# A minibinder for an M48 family metallopeptidase

The starting design was a 64-residue minibinder with four strands and a helix, and it had no reliably predicted position on its target. That target was an M48 family metallopeptidase from Paracoccaceae, possibly a single domain of the protein. All the structures and binding effects described here came from computation, and none should be taken as an experimental result.

Target sequence: MGKPLRLSVRFTGTRGCKISMGGSDRVVMTVAEGATSEDRVRWLTDWYRNQLKLRVAPRVGDWSERLDVQVPQWGVRQMRTKWGSCNPDKHLIWVNLELAKKPLQCLDYVILHEMAHFLSRRHNDLFIATLDRHMPGWRQVRADLNALPLIADAG

Starting design: MRIEELEVEFKGYRYAIYRVIKPSGRVIVNIFSLDFTEEGFKELYKDYKKGKVKPLRKRIYEFR

Co-folded model of the target and the binder:
Amino acid sequence: MGKPLRLSVRFTGTRGCKISMGGSDRVVMTVAEGATSEDRVRWLTDWYRNQLKLRVAPRVGDWSERLDVQVPQWGVRQMRTKWGSCNPDKHLIWVNLELAKKPLQCLDYVILHEMAHFLSRRHNDLFIATLDRHMPGWRQVRADLNALPLIADAG
Amino acid sequence: MRIEELEVEFKGYRYAIYRVIKPSGRVIVNIFSLDFTEEGFKELYKDYKKGKVKPLRKRIYEFR
């Protein structure tokens, strides 16, 4: 599940924007005929952000239980050089918005990776053991994620 | 599973408080910010636990 999503744009006489999945490989955007291309990009980005938030919230909870750590604070942001980050002192993780476009196992890997830093504070030797225990195939997921472009060509 | 999203404005920033309600009835609370500020998360969570949060909007998402 790493195939790119197709965007289908439909126009309507009604105001606003609706975005939904059209099967497994298509995003359908229904917008007013006067919408600019900048409007459509903004609305699609907001939709991806909302979809990602709804996927992150339960997964952070699940991983907190599995790792036996307090549920962290988290945020979603566009990142240019990282898929995620962790601030252990603030019990906080960041998730890259671009993960909204990737398979769900990539999201799980990034959440696990960043949350494992709550357990492996001094030398990171426990870090690998944590990943091996909770996601035995993590190295392939990392390899798949690293093979994907982090930021789409801005042109 | 049920997710309740509470949209909140707190000290000049927008947050969402997610209440993730498992089929077992367990509730997990986490906080998201679009314009993340690290200073606000813990303070907002304390206010939430004390019942002092007045959300701008609440949305409910049901799964299965």
């Amino acid at each position: 599940m790493g195939k790119p999503l197709r965007l289908s744009v439909r126009f309507t006489g009604t105001r606003g924007c609706k975005i939904s999945m059209g099967g497994s490989d298509r995003v359908v955007m229904t917008v007013a005929e006067g919408a600019t291309s900048e409007d459509r990009v903004r609305w699609l980005t907001d939709w991806y952000r909302n979809q990602l938030k709804l996927r992150v919230a339960p997964r952070v909870g699940d991983w907190s239980e599995r790792l036996d750590v307090q549920v962290p604070q988290w945020g979603v942001r566009q990142m240019r050089t990282k898929w995620g980050s962790c601030n252990p002192d603030k019990h906080l993780i960041w998730v890259n918005l671009e993960l909204a476009k990737k398979p769900l196992q990539c999201l799980d890997y990034v959440i696990l990776h960043e949350m494992a830093h709550f357990l492996s504070r001094r030398h990171n030797d426990l870090f690998i053991a944590t990943l091996d225990r909770h996601m035995p195939g993590w190295r392939q997921v990392r390899a798949d994620l690293n093979a994907l472009p982090l930021i789409a060509d801005a042109g | 599973m049920r997710i309740e999203e509470l949209e909140v404005e707190f000290k000049g920033y927008r947050y969402a408080i997610y209440r993730v309600i498992k089929p077992s009835g367990r509730v997990i609370v986490n906080i998201f910010s679009l314009d993340f500020t690290e200073e606000g998360f813990k303070e907002l969570y304390k206010d939430y636990k004390k019942g002092k949060v007045k959300p701008l909007r609440k949305r409910i998402y049901e799964f299965r």

Each step introduced one or two mutations into the binder and compared the result with the running best, initially the starting design.

## 1. p.Asn30Asp and p.Leu34Phe

With p.Asn30Asp in the third strand and p.Leu34Phe in the following loop, the design scored below the start. The first mutation turned a neutral amide into a negative charge, and the second added an aromatic ring. Neither design docked convincingly, so no contact could explain the drop.

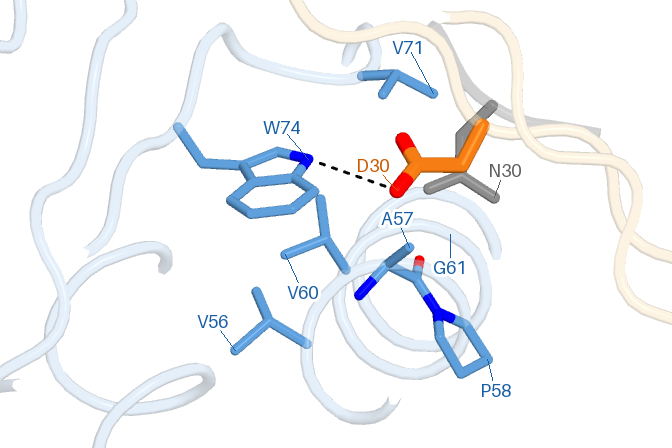
The p.Asn30Asp site near target Ala57, Val60 and Trp74, with the old binder overlaid on the new pose, the old side chain gray, the new one orange and target residues blue. These views use one predicted model apiece and draw its polar contacts as dashes; the discussion ignores those that don't recur across predictions.

## 2. p.Tyr18Thr and p.Glu38Arg

Combining p.Tyr18Thr with p.Glu38Arg gave a poorer predicted binder. The second strand lost a large ring, and a loop charge switched from negative to positive. The binder's placement remained uncertain, and the effects of the two changes could not be separated.

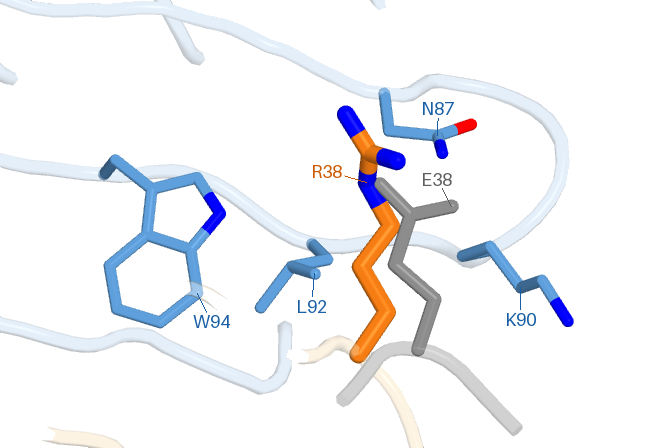
The p.Glu38Arg site with target Asn87, Lys90, Leu92 and Trp94.

## 3. p.Met1Tyr and p.Ile28His

The pair p.Met1Tyr and p.Ile28His left predicted binding about the same. Polar rings replaced hydrophobic side chains in the first and third strands, but no dependable interface emerged. The starting design stayed the running best.

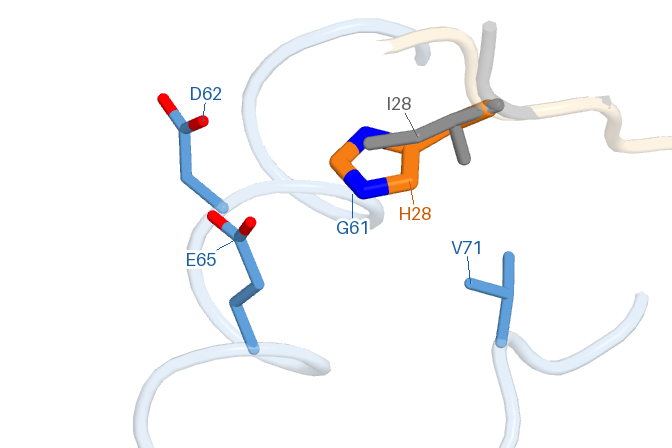
The p.Ile28His site with target Gly61, Asp62, Glu65 and Val71.

## 4. p.Asn30Leu and p.Phe36Trp

A variant carrying p.Asn30Leu and p.Phe36Trp was predicted to bind more weakly. Leucine removed the side chain's ability to form hydrogen bonds at strand position 30, while tryptophan enlarged the ring at loop position 36. The added hydrophobic bulk did not settle the binder onto the target.

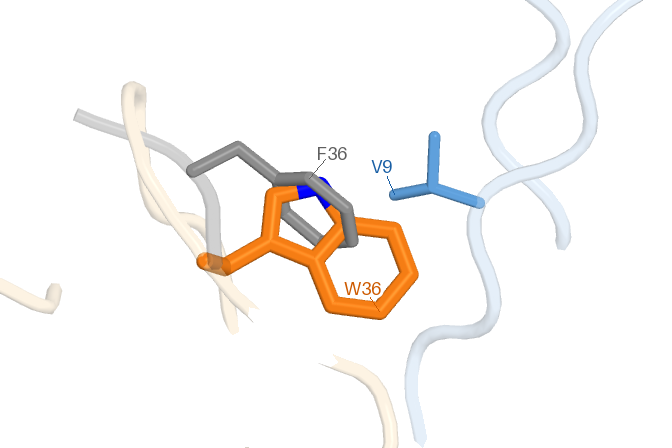
The p.Phe36Trp site near target Val9, with the old binder overlaid on the new pose.

## 5. p.Tyr18Val and p.Asn30Phe

Together, p.Tyr18Val and p.Asn30Phe scored below the running best. In effect, the second strand gave up an aromatic ring and the third acquired one. With the complex still poorly defined, the cause of the decline was unclear.

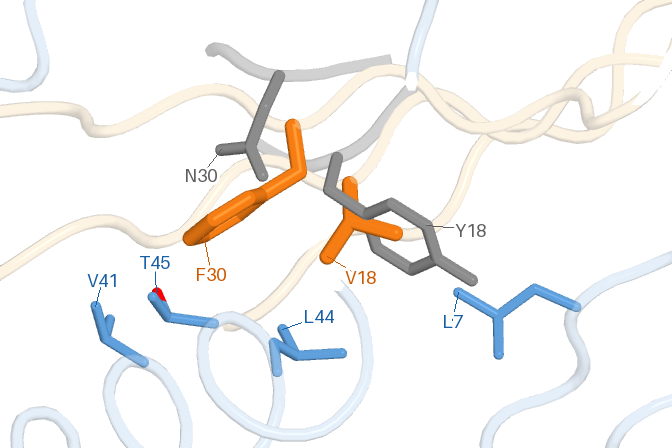
The p.Tyr18Val and p.Asn30Phe sites near target Leu7, Val41, Leu44 and Thr45, with the old binder overlaid on the new pose.

## 6. p.Ile3Asn and p.Ser33Ala

Next came p.Ile3Asn and p.Ser33Ala, which made a poorer predicted binder. Asparagine is more polar than isoleucine and generally less at home in a strand, and alanine lacks serine's hydroxyl. There were again no trustworthy contacts to compare.

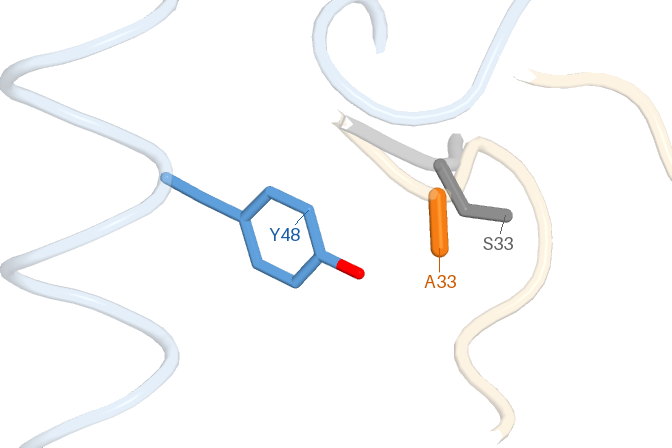
The p.Ser33Ala site near target Tyr48, with the old binder overlaid on the new pose.

## 7. p.Glu38Asp and p.Phe41Lys

After p.Glu38Asp and p.Phe41Lys, the design was predicted to bind more weakly. The loop kept its negative charge on a shorter side chain, and the helix traded a hydrophobic ring for a positive charge. This variant could not be placed reliably either, and it was set aside.

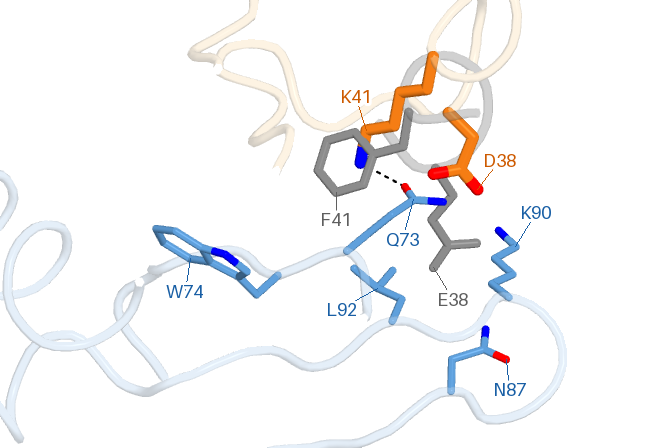
The p.Glu38Asp and p.Phe41Lys sites with target Gln73, Trp74, Asn87, Lys90 and Leu92.

## 8. p.Phe32Gln and p.Glu38Tyr

The design with p.Phe32Gln and p.Glu38Tyr scored far above the start and became the running best. For the first time, the binder took up a well-defined position. Its Gln32, in the third strand, lay against Trp74 on a target strand, while its loop residue Tyr38 rested on target Lys90 and Leu92.

A flexible glutamine may have fitted beside the tryptophan more easily than a rigid phenyl ring, and tyrosine offered a broad face to leucine and the carbon chain of lysine. The mutations arrived together, so neither could take the credit alone. Both were carried forward.

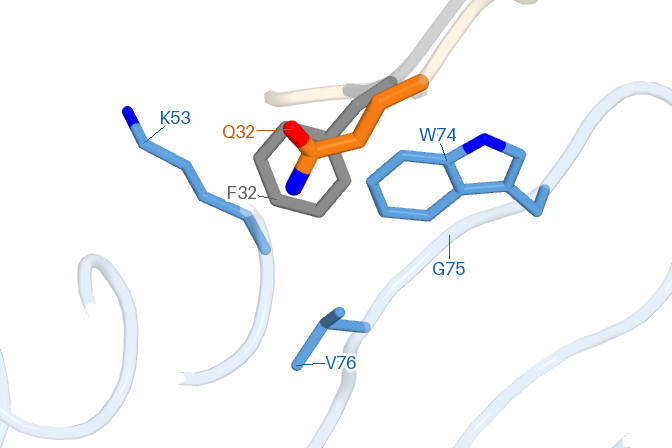
The p.Phe32Gln site with target Lys53, Trp74, Gly75 and Val76.

## 9. p.Phe36Tyr

On its own, p.Phe36Tyr made no appreciable difference to predicted binding. The binder's loop phenylalanine had touched target Arg77 and Trp94, whereas tyrosine kept only the Trp94 contact. The site appeared to tolerate an extra hydroxyl without profiting from it, and the running best retained Phe36.

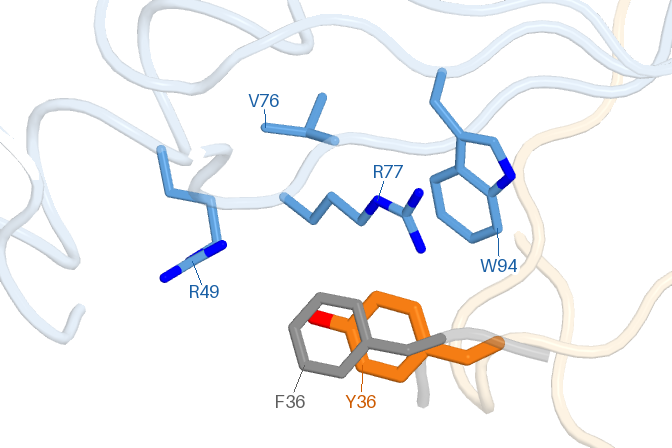
The p.Phe36Tyr site with target Arg49, Val76, Arg77 and Trp94.

## 10. p.Glu5Gly

The mutation p.Glu5Gly produced a far poorer predicted binder. Glu5, in the binder's first strand, had formed a salt bridge with Lys53 on a target helix. With glycine, the binder no longer had a clear position. Losing the charge pair was a plausible cause, although glycine may also have loosened the strand.

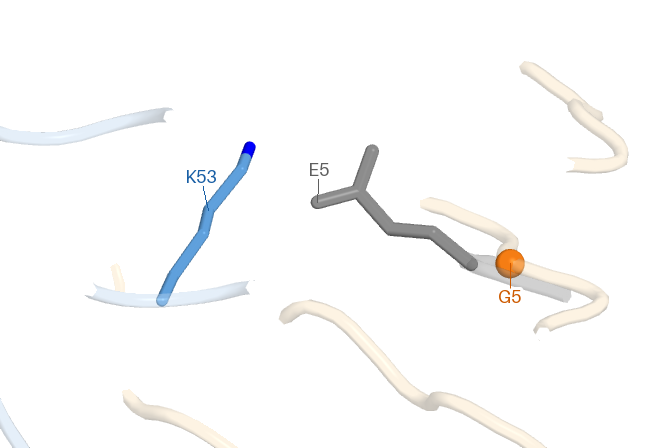
The p.Glu5Gly site with target Lys53, the variant overlaid on the earlier design's pose.

## 11. p.Tyr18Gln

With p.Tyr18Gln, the design was predicted to bind much more weakly. From the binder's second strand, Tyr18 had reached target Lys53, Ala57 and Trp74, spanning the helix and the neighbouring strand. The glutamine variant lost its defined placement, probably because a narrower, polar side chain could not cover that largely nonpolar patch.

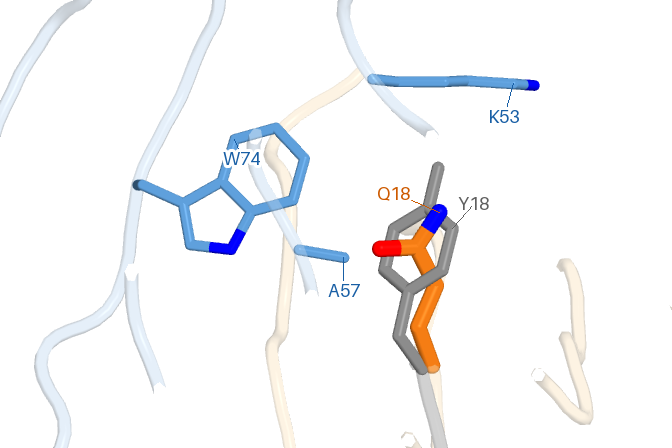
The p.Tyr18Gln site with target Lys53, Ala57 and Trp74, the variant overlaid on the earlier design's pose.

## 12. p.Asn30Gln

The variant p.Asn30Gln scored far below the running best. Binder Asn30 had made hydrogen bonds to the backbone of target Ala57 and to Trp74, while also nestling against that tryptophan. Glutamine offered the same amide one carbon farther out, yet the docking became unreliable. The site seemed to need both the amide and its exact reach, a reading consistent with the earlier aspartate, leucine and phenylalanine variants, though those all had second mutations.

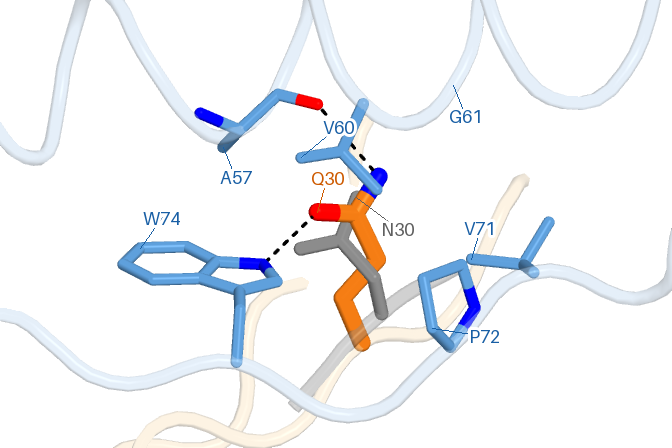
The p.Asn30Gln site with target Ala57, Val60, Val71 and Trp74.

## 13. p.Ile3Val and p.Phe41Ile

Introducing p.Ile3Val and p.Phe41Ile gave a much poorer predicted binder. Ile3, in the binder's first strand, had sat against target Leu54 and Pro58, and Phe41, in its helix, against target Gln73. Both replacements were hydrophobic but smaller, and the complex became uncertain. Either or both may have fallen short of the target surface.

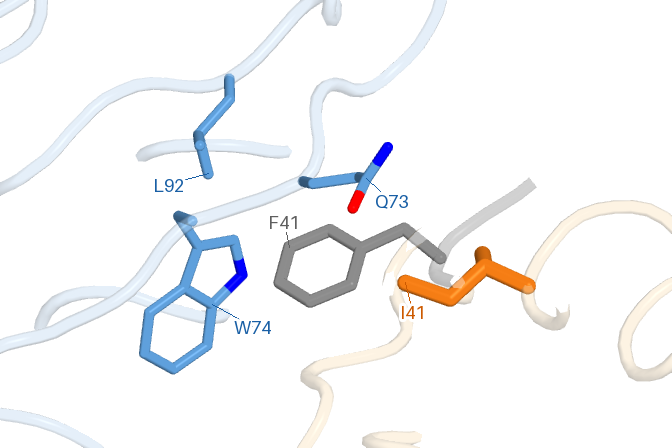
The p.Phe41Ile site with target Gln73, Trp74 and Leu92.

## 14. p.Ile3Thr

The single mutation p.Ile3Thr scored far below the running best. Threonine kept isoleucine's branched shape but brought a shorter, polar side chain to the site facing target Leu54 and Pro58, and the binder could no longer be placed with confidence. That patch probably needed a full-sized hydrophobic partner, which would also fit the asparagine and valine variants.

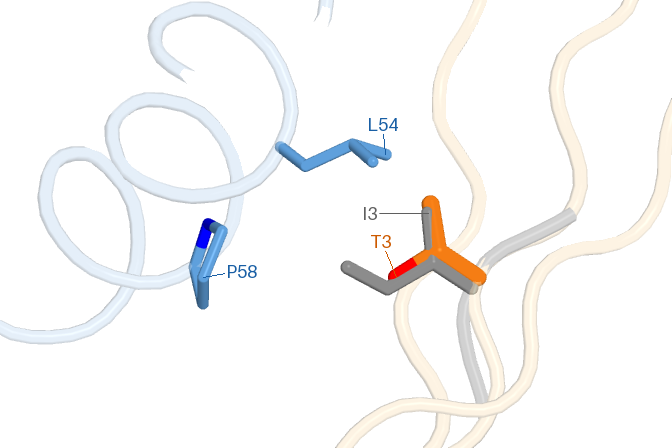
The p.Ile3Thr site with target Leu54 and Pro58.

## 15. p.Ile28Leu and p.Phe36Tyr

Pairing p.Ile28Leu with p.Phe36Tyr yielded a better predicted binder, and both mutations entered the running best. In the binder's third strand, Ile28 had touched Gly61 on the target helix, while leucine reached Glu65 as well. Tyr36 kept the contacts that phenylalanine had made with target Arg77 and Trp94.

Since p.Phe36Tyr alone had been neutral in step 9, the gain pointed to Leu28, at least in the company of Tyr36. Leucine branches farther from the backbone, which may have helped it extend over the shallow surface at the glycine.

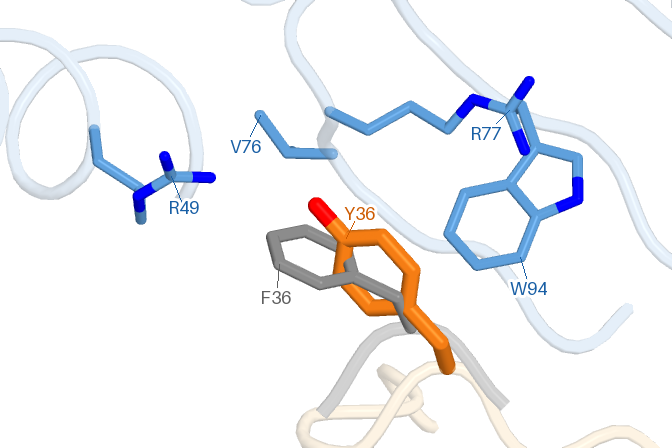
The p.Phe36Tyr site with target Arg49, Val76, Arg77 and Trp94.

## 16. p.Glu5Gln and p.Tyr38Met

The combination of p.Glu5Gln and p.Tyr38Met was predicted to bind far more weakly. Binder position 5 exchanged its salt bridge to target Lys53 for a hydrogen bond to Asn50. Met38 still touched target Lys90, but met Gln73 in place of Leu92. Elsewhere, binder Tyr61 gained a hydrogen bond to target Asn50, and binder Asn30 lost its close fit against Trp74.

The new hydrogen bonds evidently did not compensate. As with glycine at position 5, the missing negative charge was a reasonable suspect, but methionine could have contributed too.

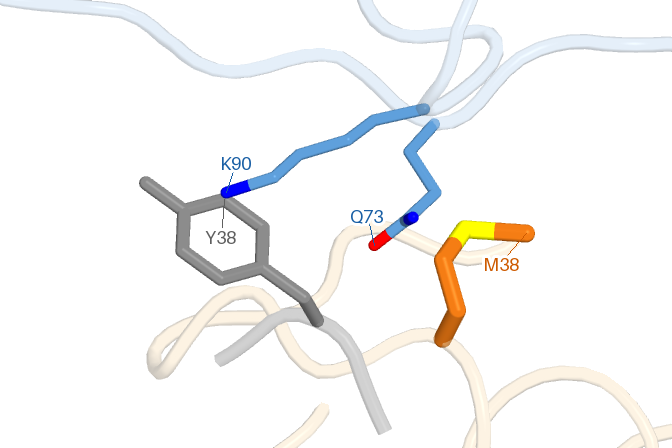
The p.Tyr38Met site with target Gln73 and Lys90, the old binder overlaid on the new pose.

## 17. p.Tyr18His

With p.Tyr18His, the design became a far poorer predicted binder. Tyr18 had been resting on target Ala57 and Trp74, and the histidine variant had no dependable placement. Aromatic character alone was apparently insufficient. Taken with glutamine, and less directly with threonine and valine, this suggested that the site needed a large ring with a broad nonpolar face.

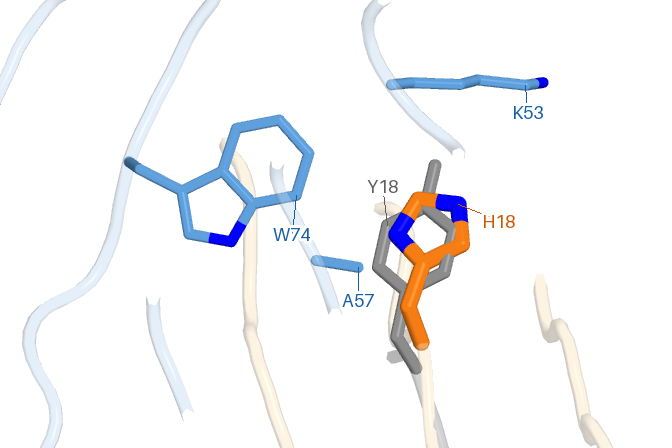
The p.Tyr18His site with target Lys53, Ala57 and Trp74, the variant overlaid on the earlier design's pose.

## 18. p.Tyr38Glu

The mutation p.Tyr38Glu scored above the running best and was kept. Tyrosine had leaned on target Lys90 and Leu92. Glutamate held on to Leu92, added contact with Trp94, and formed hydrogen bonds to Asn87 and Trp94. Binder Phe41 also gained contact with target Leu92, while binder Asn30 eased away from Ala57 and Val60 but retained its hydrogen bond to the Ala57 backbone.

The carboxylate probably suited the hydrogen bond donors on these target strands. This mutation restored the starting residue, suggesting in hindsight that Gln32 had mattered more than Tyr38 in step 8, although p.Phe32Gln was never tested alone.

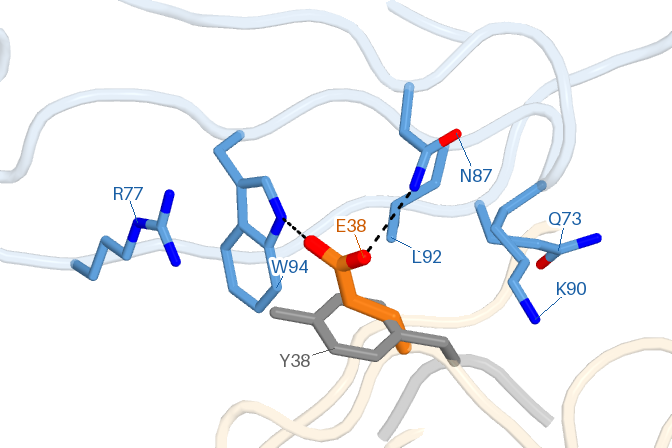
The p.Tyr38Glu site with target Asn87, Lys90, Leu92 and Trp94.

## The final design

The design from step 18 was the best overall. It differed from the start only by p.Ile28Leu, p.Phe32Gln and p.Phe36Tyr, yet it was a far better predicted binder, with a confidently modelled interface.

Final sequence: MRIEELEVEFKGYRYAIYRVIKPSGRVLVNIQSLDYTEEGFKELYKDYKKGKVKPLRKRIYEFR

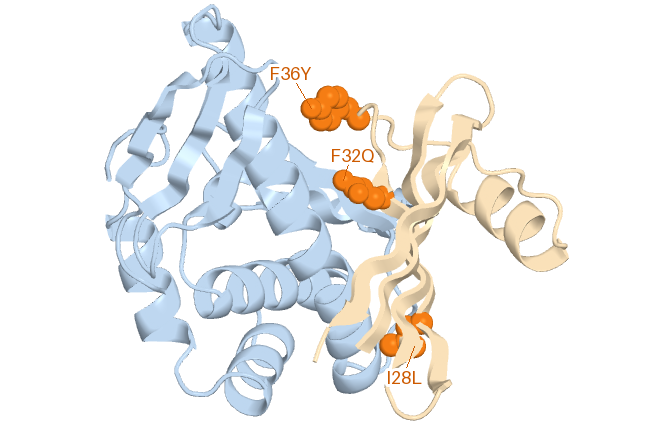
The final complex, with the target pale blue, the binder pale orange and the side chains that differ from the start as orange spheres.

## What this target wants from a binder

The predictions favored a binder that covered the target's helix and paired with its neighbouring strand. Target Trp74 was central: binder Ile31 and Ser33 formed backbone hydrogen bonds with it, and Tyr18, Asn30 and Gln32 gathered around it. The preferred side chains were a large aromatic at 18, a short neutral amide at 30 and, less certainly, glutamine at 32.

Along the helix, the models favored hydrophobic cover, with Ile3 on target Leu54 and Pro58 and Leu28 over Gly61 and Glu65. They also favored a negative charge at binder position 5, opposite Lys53. Further salt bridges joined binder Lys22, Arg26 and Glu39 to target Asp62, Glu65 and Lys90, respectively, though these were never varied. Also untested was binder Arg59, which sat close to the like charge of target Lys53.

By target Trp94, the predictions accepted phenylalanine or tyrosine at binder position 36 and preferred glutamate to tyrosine at 38, with Phe41 against target Gln73 and Leu92. They argued against shrinking Tyr18, lengthening Asn30, making position 3 smaller and polar, or removing the charge at 5. At this site, even chemically conservative mutations could carry a large predicted cost.